The target is antibiotic biosynthesis monooxygenase from Gemmobacter, or possibly one domain of it.

Target sequence: MRQTLSTPVAIAEIVQFHLVEGTQTAQFLAAAKGSAALVKAQPGFLARHLMQGEDGSWTDLVLWADLTAARTAATAVVKDPAFAPFMALIDGASVRMRHDRVIWSLAD

Starting nanobody, numbered sequentially along the chain: QVQLVESGGGLVQAGGSLRLSCAASGSIFSAVFLGWYRQAPGKQRELVAAIVYKDLPVYADSVKGRFTLSRDNAKNTVYLQMNSLKPEDTAVYYCNVIRGAEYWGQGTQVTVSS

Predicted structure:
């Protein structure tokens, strides 16, 4: 029996940044939560984690079903008014963005 | 406060080109969003093109391959090069910048005649 290989590889969209000076953590969290329904509704959405680094940086990690889903979602969310308050609190010059293939996962 | 002044609009025949400029009164280096929207009479304003975060370009499907967004951080200016213009591109074009807050220009009219 020969099976066709199908390897849908989840994509980790990793966005690291600093906030605009003077932004409170509670303020940023509220803005991020304001974007939640929009991001969750995008085709191919799997999970989202917003993380605060020990060095004062932040990471917004979103898992997507594939790279096409990640790129399509980026176009859709940046033009939606629900995303603007979240973006406005990010220092654009500080942003590093990458898409990594999820090669292996371990979870309960 | 950031002020945005658009220029470069006008009347052009179909197939022609225009270059829009948006001059900002302050640094655009740290902006999280630099882009252009357009609004035709009787229609909702729509995103045309943007640079998001540091260097992620976004284009509306209707303008891909014809329009090119660029920026000059030293001049605090965002450019939209519009080639192969169609009558459907006729609209008021608005510069939009997000940097701590959201800023809009007054708009510049682009009219494409057949």
């Amino acid at each position: 029996m020969r099976q066709t290989l199908s390897t849908p590889v989840a994509i980790a969209e990793i966005v690291q940044f600093h906030l605009v000076e003077g932004t409170q953590t509670a303020q940023f969290l509220a803005a991020a939560k304001g974007s939640a329904a929009l991001v969750k509704a995008q085709p191919g959405f799997l999970a989202r984690h917003l993380m605060q680094g020990e060095d004062g940086s932040w990471t917004d990690l979103v898992l997507w079903a594939d790279l096409t889903a990640a790129r399509t979602a980026a176009t859709a969310v940046v033009k939606d008014p629900a995303f603007a308050p979240f973006m406005a609190l990010i220092d654009g010059a500080s942003v590093r963005m990458r898409h990594d293939r999820v090669i292996w996962s371990l979870a309960d | 406060q950031v002020q945005l002044v658009e220029s470069g609009g006008g009347l052009v025949q179909a197939g022609g080109s225009l270059r829009l400029s948006c001059a900002a009164s302050g640094s655009i280096f740290s902006a999280v969003f630099l882009g252009w929207y357009r609004q035709a009479p009787g229609k909702q304003r729509e995103l045309v093109a943007a640079i998001v975060y540091k260097d992620l370009p976004v284009y509306a499907d209707s303008v891909k391959g014809r329009f090119t967004l660029s920026r000059d951080n030293a001049k605090n200016t965002v450019y939209l090069q519009m080639n192969s213009l169609k009558p459907e591109d006729t609209a008021v074009y608005y510069c939009n910048v997000i940097r701590g807050a959201e800023y809009w220009g007054q708009g510049t009219q682009v009219t494409v005649s057949s």

All structures and effects of substitutions described here are computed, not measured.

For V52L/L56I, the prediction is that binding falls sharply. Both substitutions lie in CDR2 and keep their partners: position 52 still rests against Val78 in a target helix, and position 56 against Met97 in a target strand. The contacts do not explain the loss, though it suggests that shape matters as well as hydrophobicity at one or both sites.

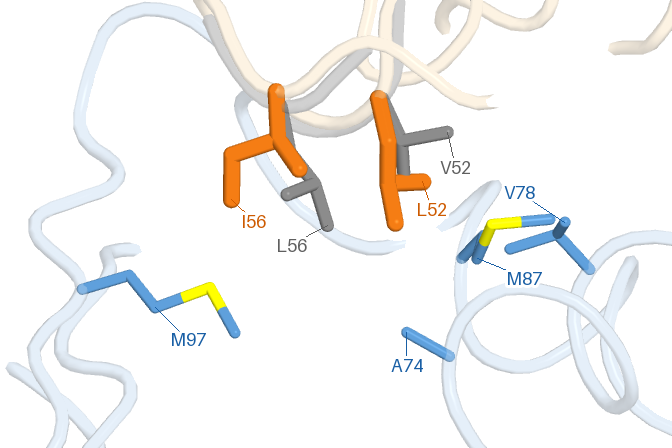
V52L/L56I near target Ala74, Val78, Met87 and Met97, with old side chains in gray, new ones in orange and target residues in blue. In every panel, a dashed line is a polar contact in that particular model; the description keeps to bonds found in a majority of the models.

S30V/V52S, applied to this binder, is predicted to bind much more loosely. In CDR1, Val30 keeps the backbone hydrogen bond to target Gly92 and adds contact with Ala93. The small, polar Ser52, however, only grazes target Val78, and the binder's Leu56 leaves target Met97. Poorer hydrophobic packing at 52 is a plausible cause, although the two substitutions are not separated.

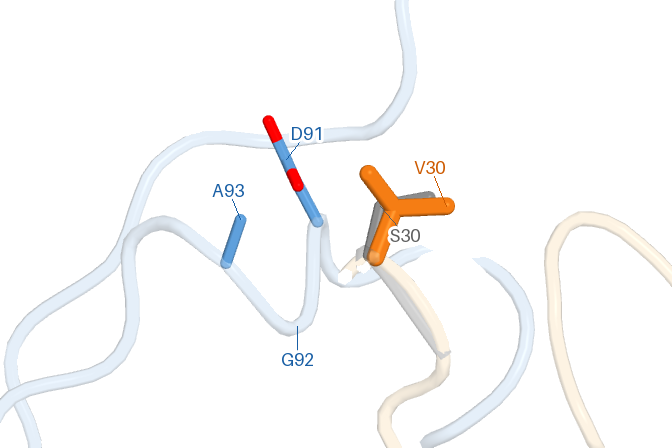
S30V near target Asp91, Gly92 and Ala93.

On this prediction, F29V would leave binding about the same. Phe29 in CDR1 lies against target Ala93, whereas the smaller valine just brushes Gly92 and Ala93. The ring's contact apparently contributes little.

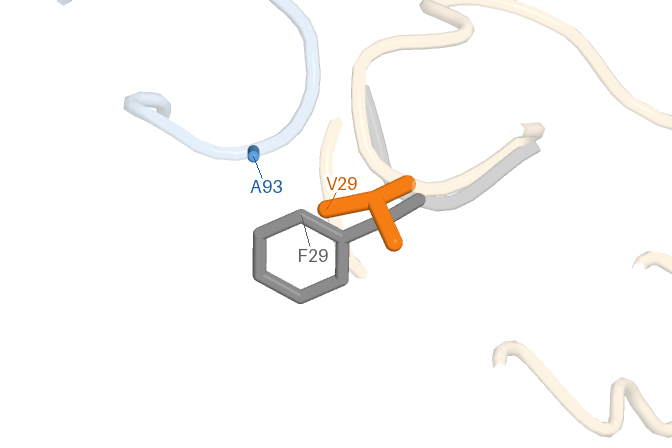
F29V beside target Ala93.

With L56V, predicted binding goes down. Leu56 reaches target Met97, and valine, one carbon shorter, scarcely does. Both replacements seen at this position branch at the β-carbon, so leucine's shape may count along with its reach.

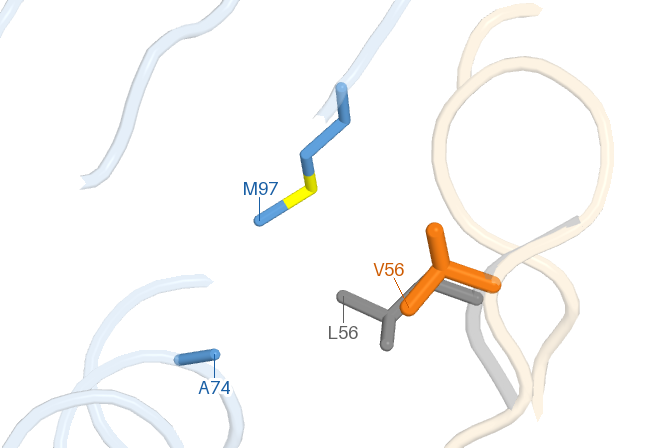
L56V near target Ala74 and Met97.

V52N yields a far weaker predicted binder. Val52 packs against target Val78, but the asparagine mutant has no reliable placement on the target. This single substitution shows that position 52 is sensitive in itself, probably because a polar amide is costly to bury against a nonpolar surface.

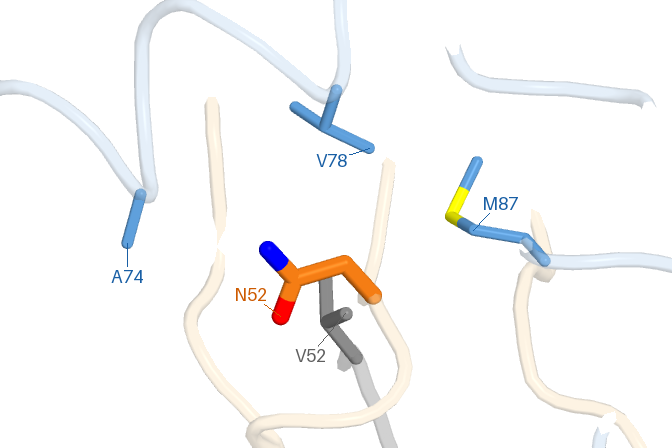
V52N near target Ala74, Val78 and Met87.

S30L/A31S is expected to make little difference to binding. Leu30 retains the hydrogen bond to target Gly92, which uses only backbone atoms, and position 31 merely skims that glycine as either alanine or serine. The binder's Phe33 gains contact with target Val78, while its Val32 loses Gly92.

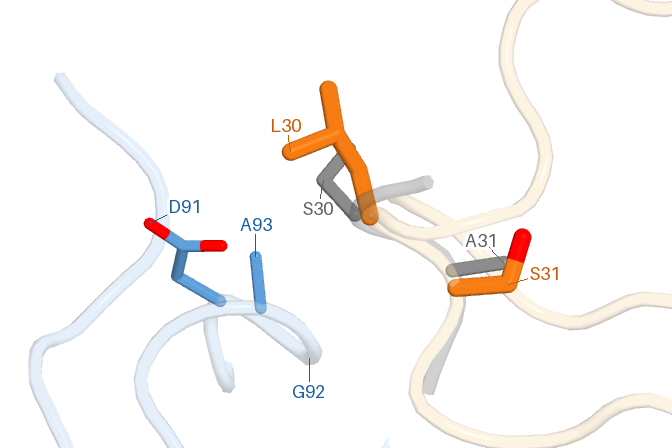
S30L/A31S near target Asp91, Gly92 and Ala93.

The call for Y53H/K54Y is a steep drop in predicted binding. Tyr53 in CDR2 spans target Val15, Val95 and Met97, and the smaller, more polar histidine keeps only the last two. Lys54 lightly touches target Gly92, Ala93 and Val95, whereas Tyr54 finds no lasting partner. The binder adopts a different pose, so the loss cannot be assigned to one contact.

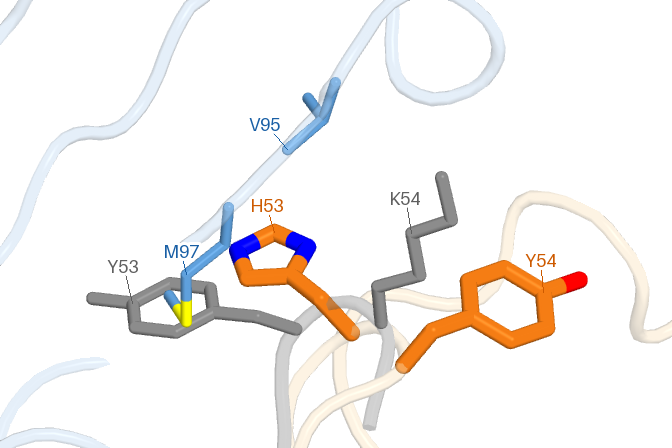
Y53H/K54Y near target Val95 and Met97, with the old binder laid onto the new pose.

Y53R/K54Q gives a looser binder in the model. The pose shifts, and Arg53 lies against target Val78, Phe83 and Met87 instead of the tyrosine's partners. Gln54 forms a hydrogen bond to the backbone of target Gly92, but the binder's Ser30 loses its own bond to that residue, and Val32 leaves target Ile90 and Gly92. A charged group among nonpolar side chains and a displaced CDR1 may both contribute.

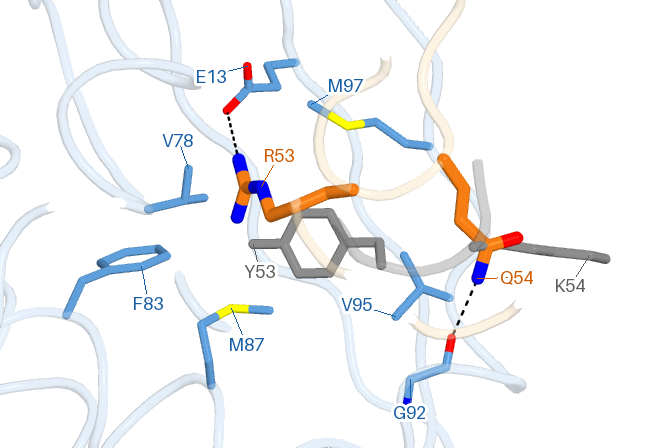
Y53R/K54Q near target Val78, Phe83, Met87, Gly92, Val95 and Met97.

V58D/G100W is predicted to weaken binding greatly. In the parent sequence, Val58 in CDR2 rests on target Thr75 and Val78, and Gly100 in CDR3 makes a backbone hydrogen bond with target Ala88. The mutant cannot be placed with confidence. Either a carboxylate at a largely nonpolar contact or a bulky ring where the two backbones meet could be responsible.

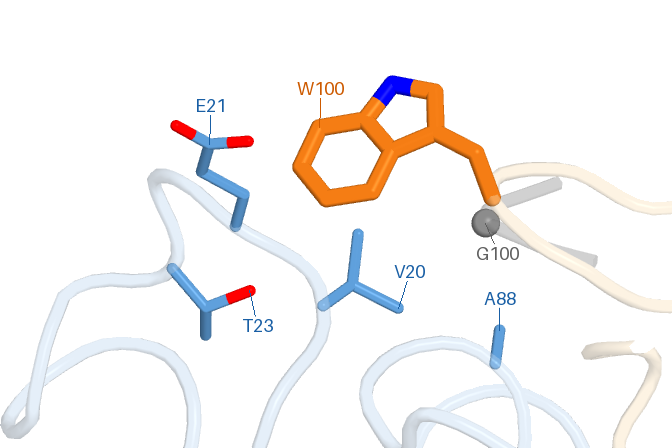
G100W near target Val20, Glu21, Thr23 and Ala88, with the mutant laid onto the earlier design's pose.

For S30G/Y53H, computed binding is down by a wide margin. No dependable pose remains to show the fate of Ser30's bond to target Gly92 or of Tyr53's packing. Histidine at 53 now appears in two poor mutants, which casts suspicion on it, though glycine could also make CDR1 too flexible.

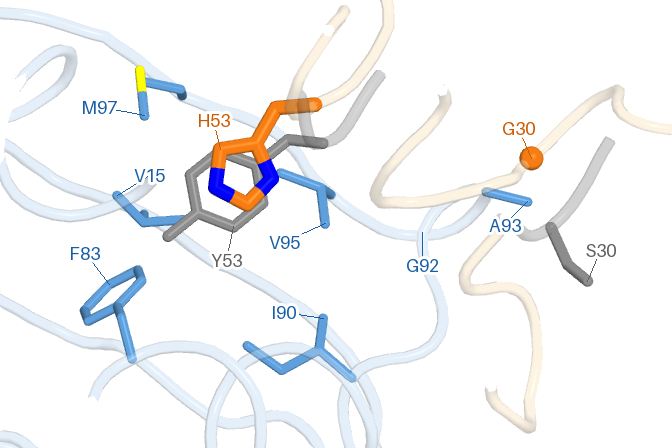
S30G/Y53H near target Val15, Ile90, Gly92, Ala93, Val95 and Met97.

S30Y/K54F yields a weaker predicted binder. Tyr30 lies on target Gly92 and Ala93 but lacks the backbone hydrogen bond, while Phe54 packs against target Met87, Ile90, Gly92 and Val95. The pose shifts: the binder's Val32 leaves Ile90 and Gly92, and target Lys79 exchanges framework Leu47 for Phe33 and a hydrogen bond with Tyr37. The added aromatic contacts seem not to repay the disturbance.

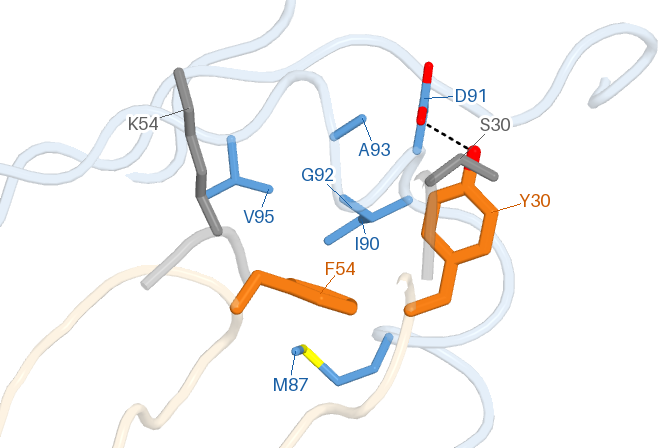
S30Y/K54F near target Met87, Ile90, Gly92, Ala93 and Val95.

On this prediction, S30N would leave binding essentially unchanged. Asparagine preserves the backbone hydrogen bond to target Gly92, and its amide finds no new partner.

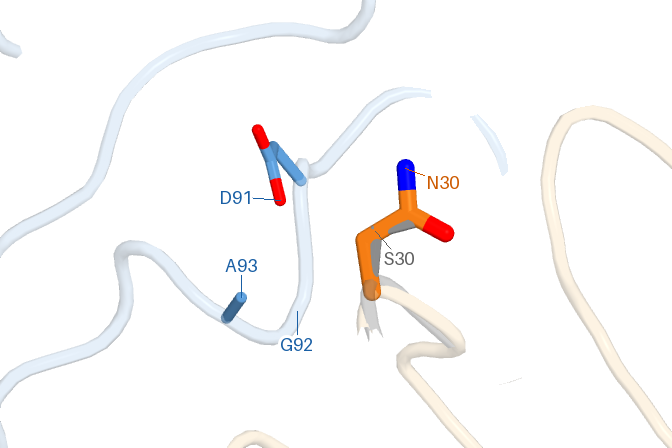
S30N near target Asp91, Gly92 and Ala93.

With S30A, predicted binding is flat. The bond to target Gly92 survives removal of the serine hydroxyl, as expected of an interaction between backbones.

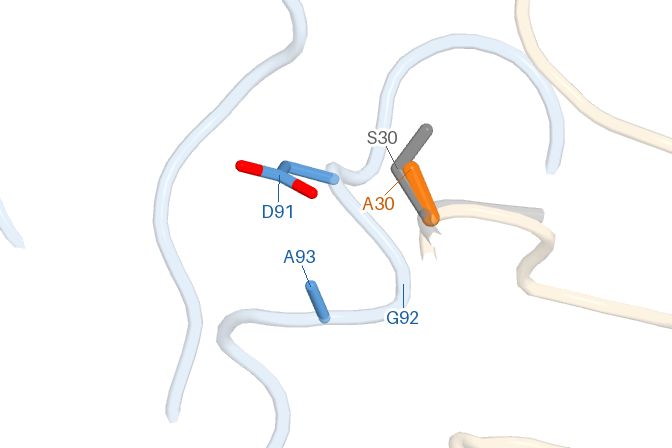
S30A near target Asp91, Gly92 and Ala93.

P57I, applied to this binder, is predicted to bind more tightly. Neither proline nor isoleucine at this CDR2 position holds a steady contact with the target. Nearby, however, the binder's Tyr53 gains target Ile90, and Lys54 gains a hydrogen bond to the backbone of target Ala93. Removing proline's constraint may let the loop settle more favorably. This mutant becomes the parent sequence.

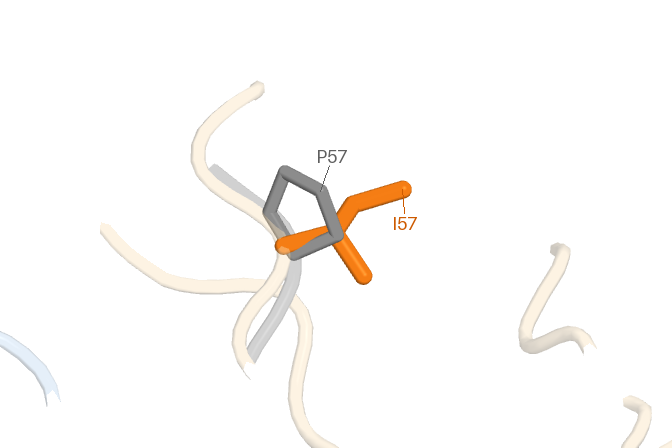
P57I, with no target residue close enough to be drawn.

K54N would, by this calculation, make binding weaker. In the new parent sequence, Lys54 donates hydrogen bonds to the backbone of target Ala93 and Val95, whereas the shorter asparagine only grazes Gly92. The binder's Val32 also loses target Gly92, and Tyr53 loses Met97. Lysine's long reach and terminal amine appear to suit this target loop.

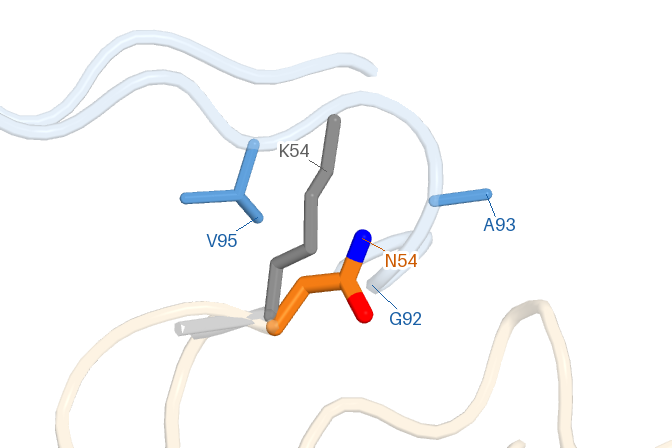
K54N near target Gly92, Ala93 and Val95.

For S30A, now alongside Ile57, the prediction is again little change in binding. Ala30 keeps the backbone bond to target Gly92. The binder's Val32 loses its contact with that glycine at no evident cost.

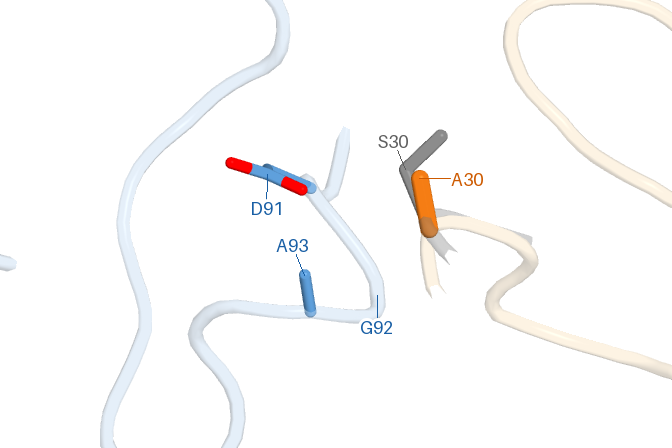
S30A in the Ile57 background, near target Asp91, Gly92 and Ala93.

S30R/V32A yields a tighter predicted binder. Arg30 keeps the backbone bond to target Gly92, lies along target Asp91 and forms a salt bridge with it. Ala32 retains target Met87 but gives up Ile90 and Gly92. Elsewhere in the binder, Ile98 in CDR3 gains target Ala84, Tyr53 exchanges Val15 and Met97 for Met87, and Lys54 loses its bond to Ala93. The salt bridge is an attractive explanation, but the smaller residue at 32 may also help the surfaces settle, and neither is tested alone. Both substitutions pass into the parent sequence.

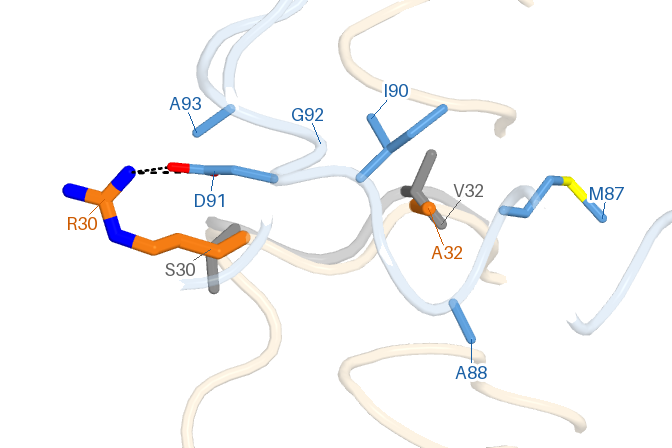
S30R/V32A near target Met87, Ala88, Ile90, Asp91, Gly92 and Ala93.

V58I is expected to leave binding much as it is. Val58 now only skims target Thr75 and Val78. The larger isoleucine packs against Thr75, but the binder's Tyr53 loses target Met87, and the two effects may cancel. Val58 is retained.

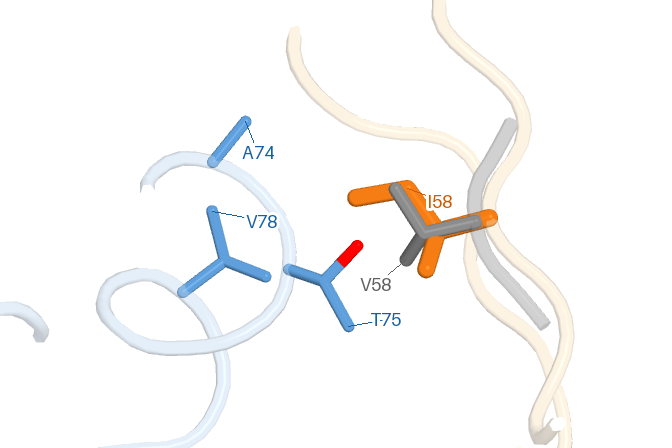
V58I near target Ala74, Thr75 and Val78.

For R30S/Y53N, predicted binding is sharply down. Ser30 keeps the backbone bond to target Gly92 but loses the salt bridge to Asp91. Asn53 touches only target Val95, where tyrosine also covers Met87 and Ile90. The binder's Lys54 gains contact with target Ala93, but this apparently cannot offset the combined loss of a charge pair and an aromatic surface.

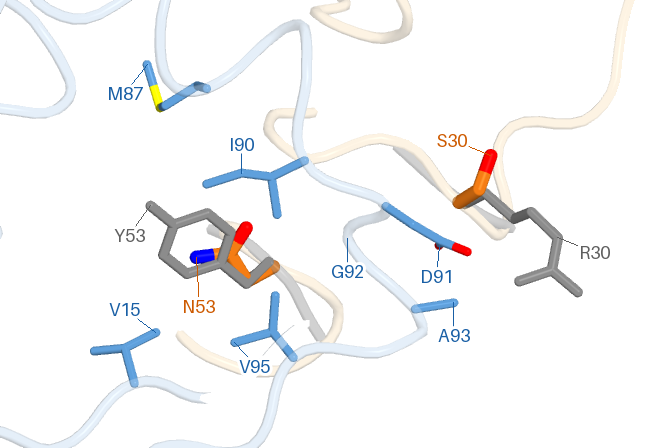
R30S/Y53N near target Met87, Ile90, Asp91, Gly92, Ala93 and Val95.

The best design overall carries S30R/V32A/P57I. It has a confidently modelled interface and is predicted to bind far better than the starting nanobody.

Final sequence: QVQLVESGGGLVQAGGSLRLSCAASGSIFRAAFLGWYRQAPGKQRELVAAIVYKDLIVYADSVKGRFTLSRDNAKNTVYLQMNSLKPEDTAVYYCNVIRGAEYWGQGTQVTVSS

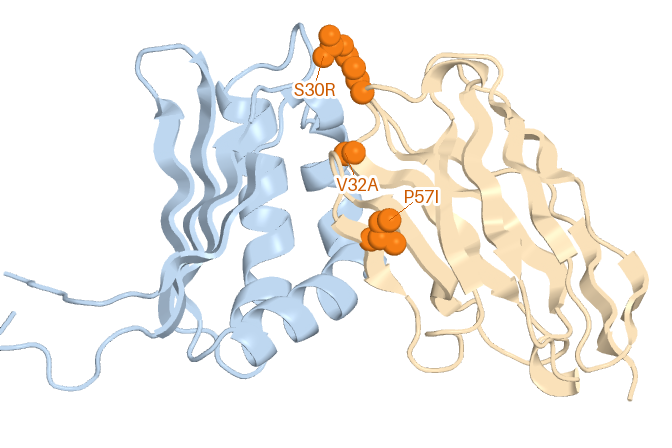
The whole final complex, with the target in pale blue, the binder in pale orange and the side chains that differ from the start as orange spheres.

The predictions favor a binder that covers the target's nonpolar surface at Val78, Met87, Ile90 and Val95 and secures it with backbone hydrogen bonds. In CDR2, they favor the compact, hydrophobic Val52 against target Val78 and the broad ring of Tyr53 across the other three residues. Every mutant that replaces either fares worse, although Tyr53 is never changed alone. Leucine is preferred to valine at 56, lysine to asparagine at 54, and isoleucine to proline at 57, where the benefit seems indirect.

In CDR1, the backbone of position 30 pairs with target Gly92. Serine, alanine and asparagine serve about equally there, while the favored combination is Arg30, facing target Asp91, with a small Ala32 against Met87. In CDR3, Gly100 bonds to the backbone of target Ala88. The binder's Ile98 on target Ala84, Met87 and Ala88, Phe33 on Val78 and Met87, and Leu47 on Lys79 complete the interface, though none of these three is varied. Positions 29 and 31 appear tolerant, and 58 accepts valine or isoleucine.

The predictions argue against polar residues at 52, smaller or charged residues at 53, and the combination of Asp58 with Trp100. Aromatic residues at 54 also appear only in weaker mutants, in which the binder moves from its pose.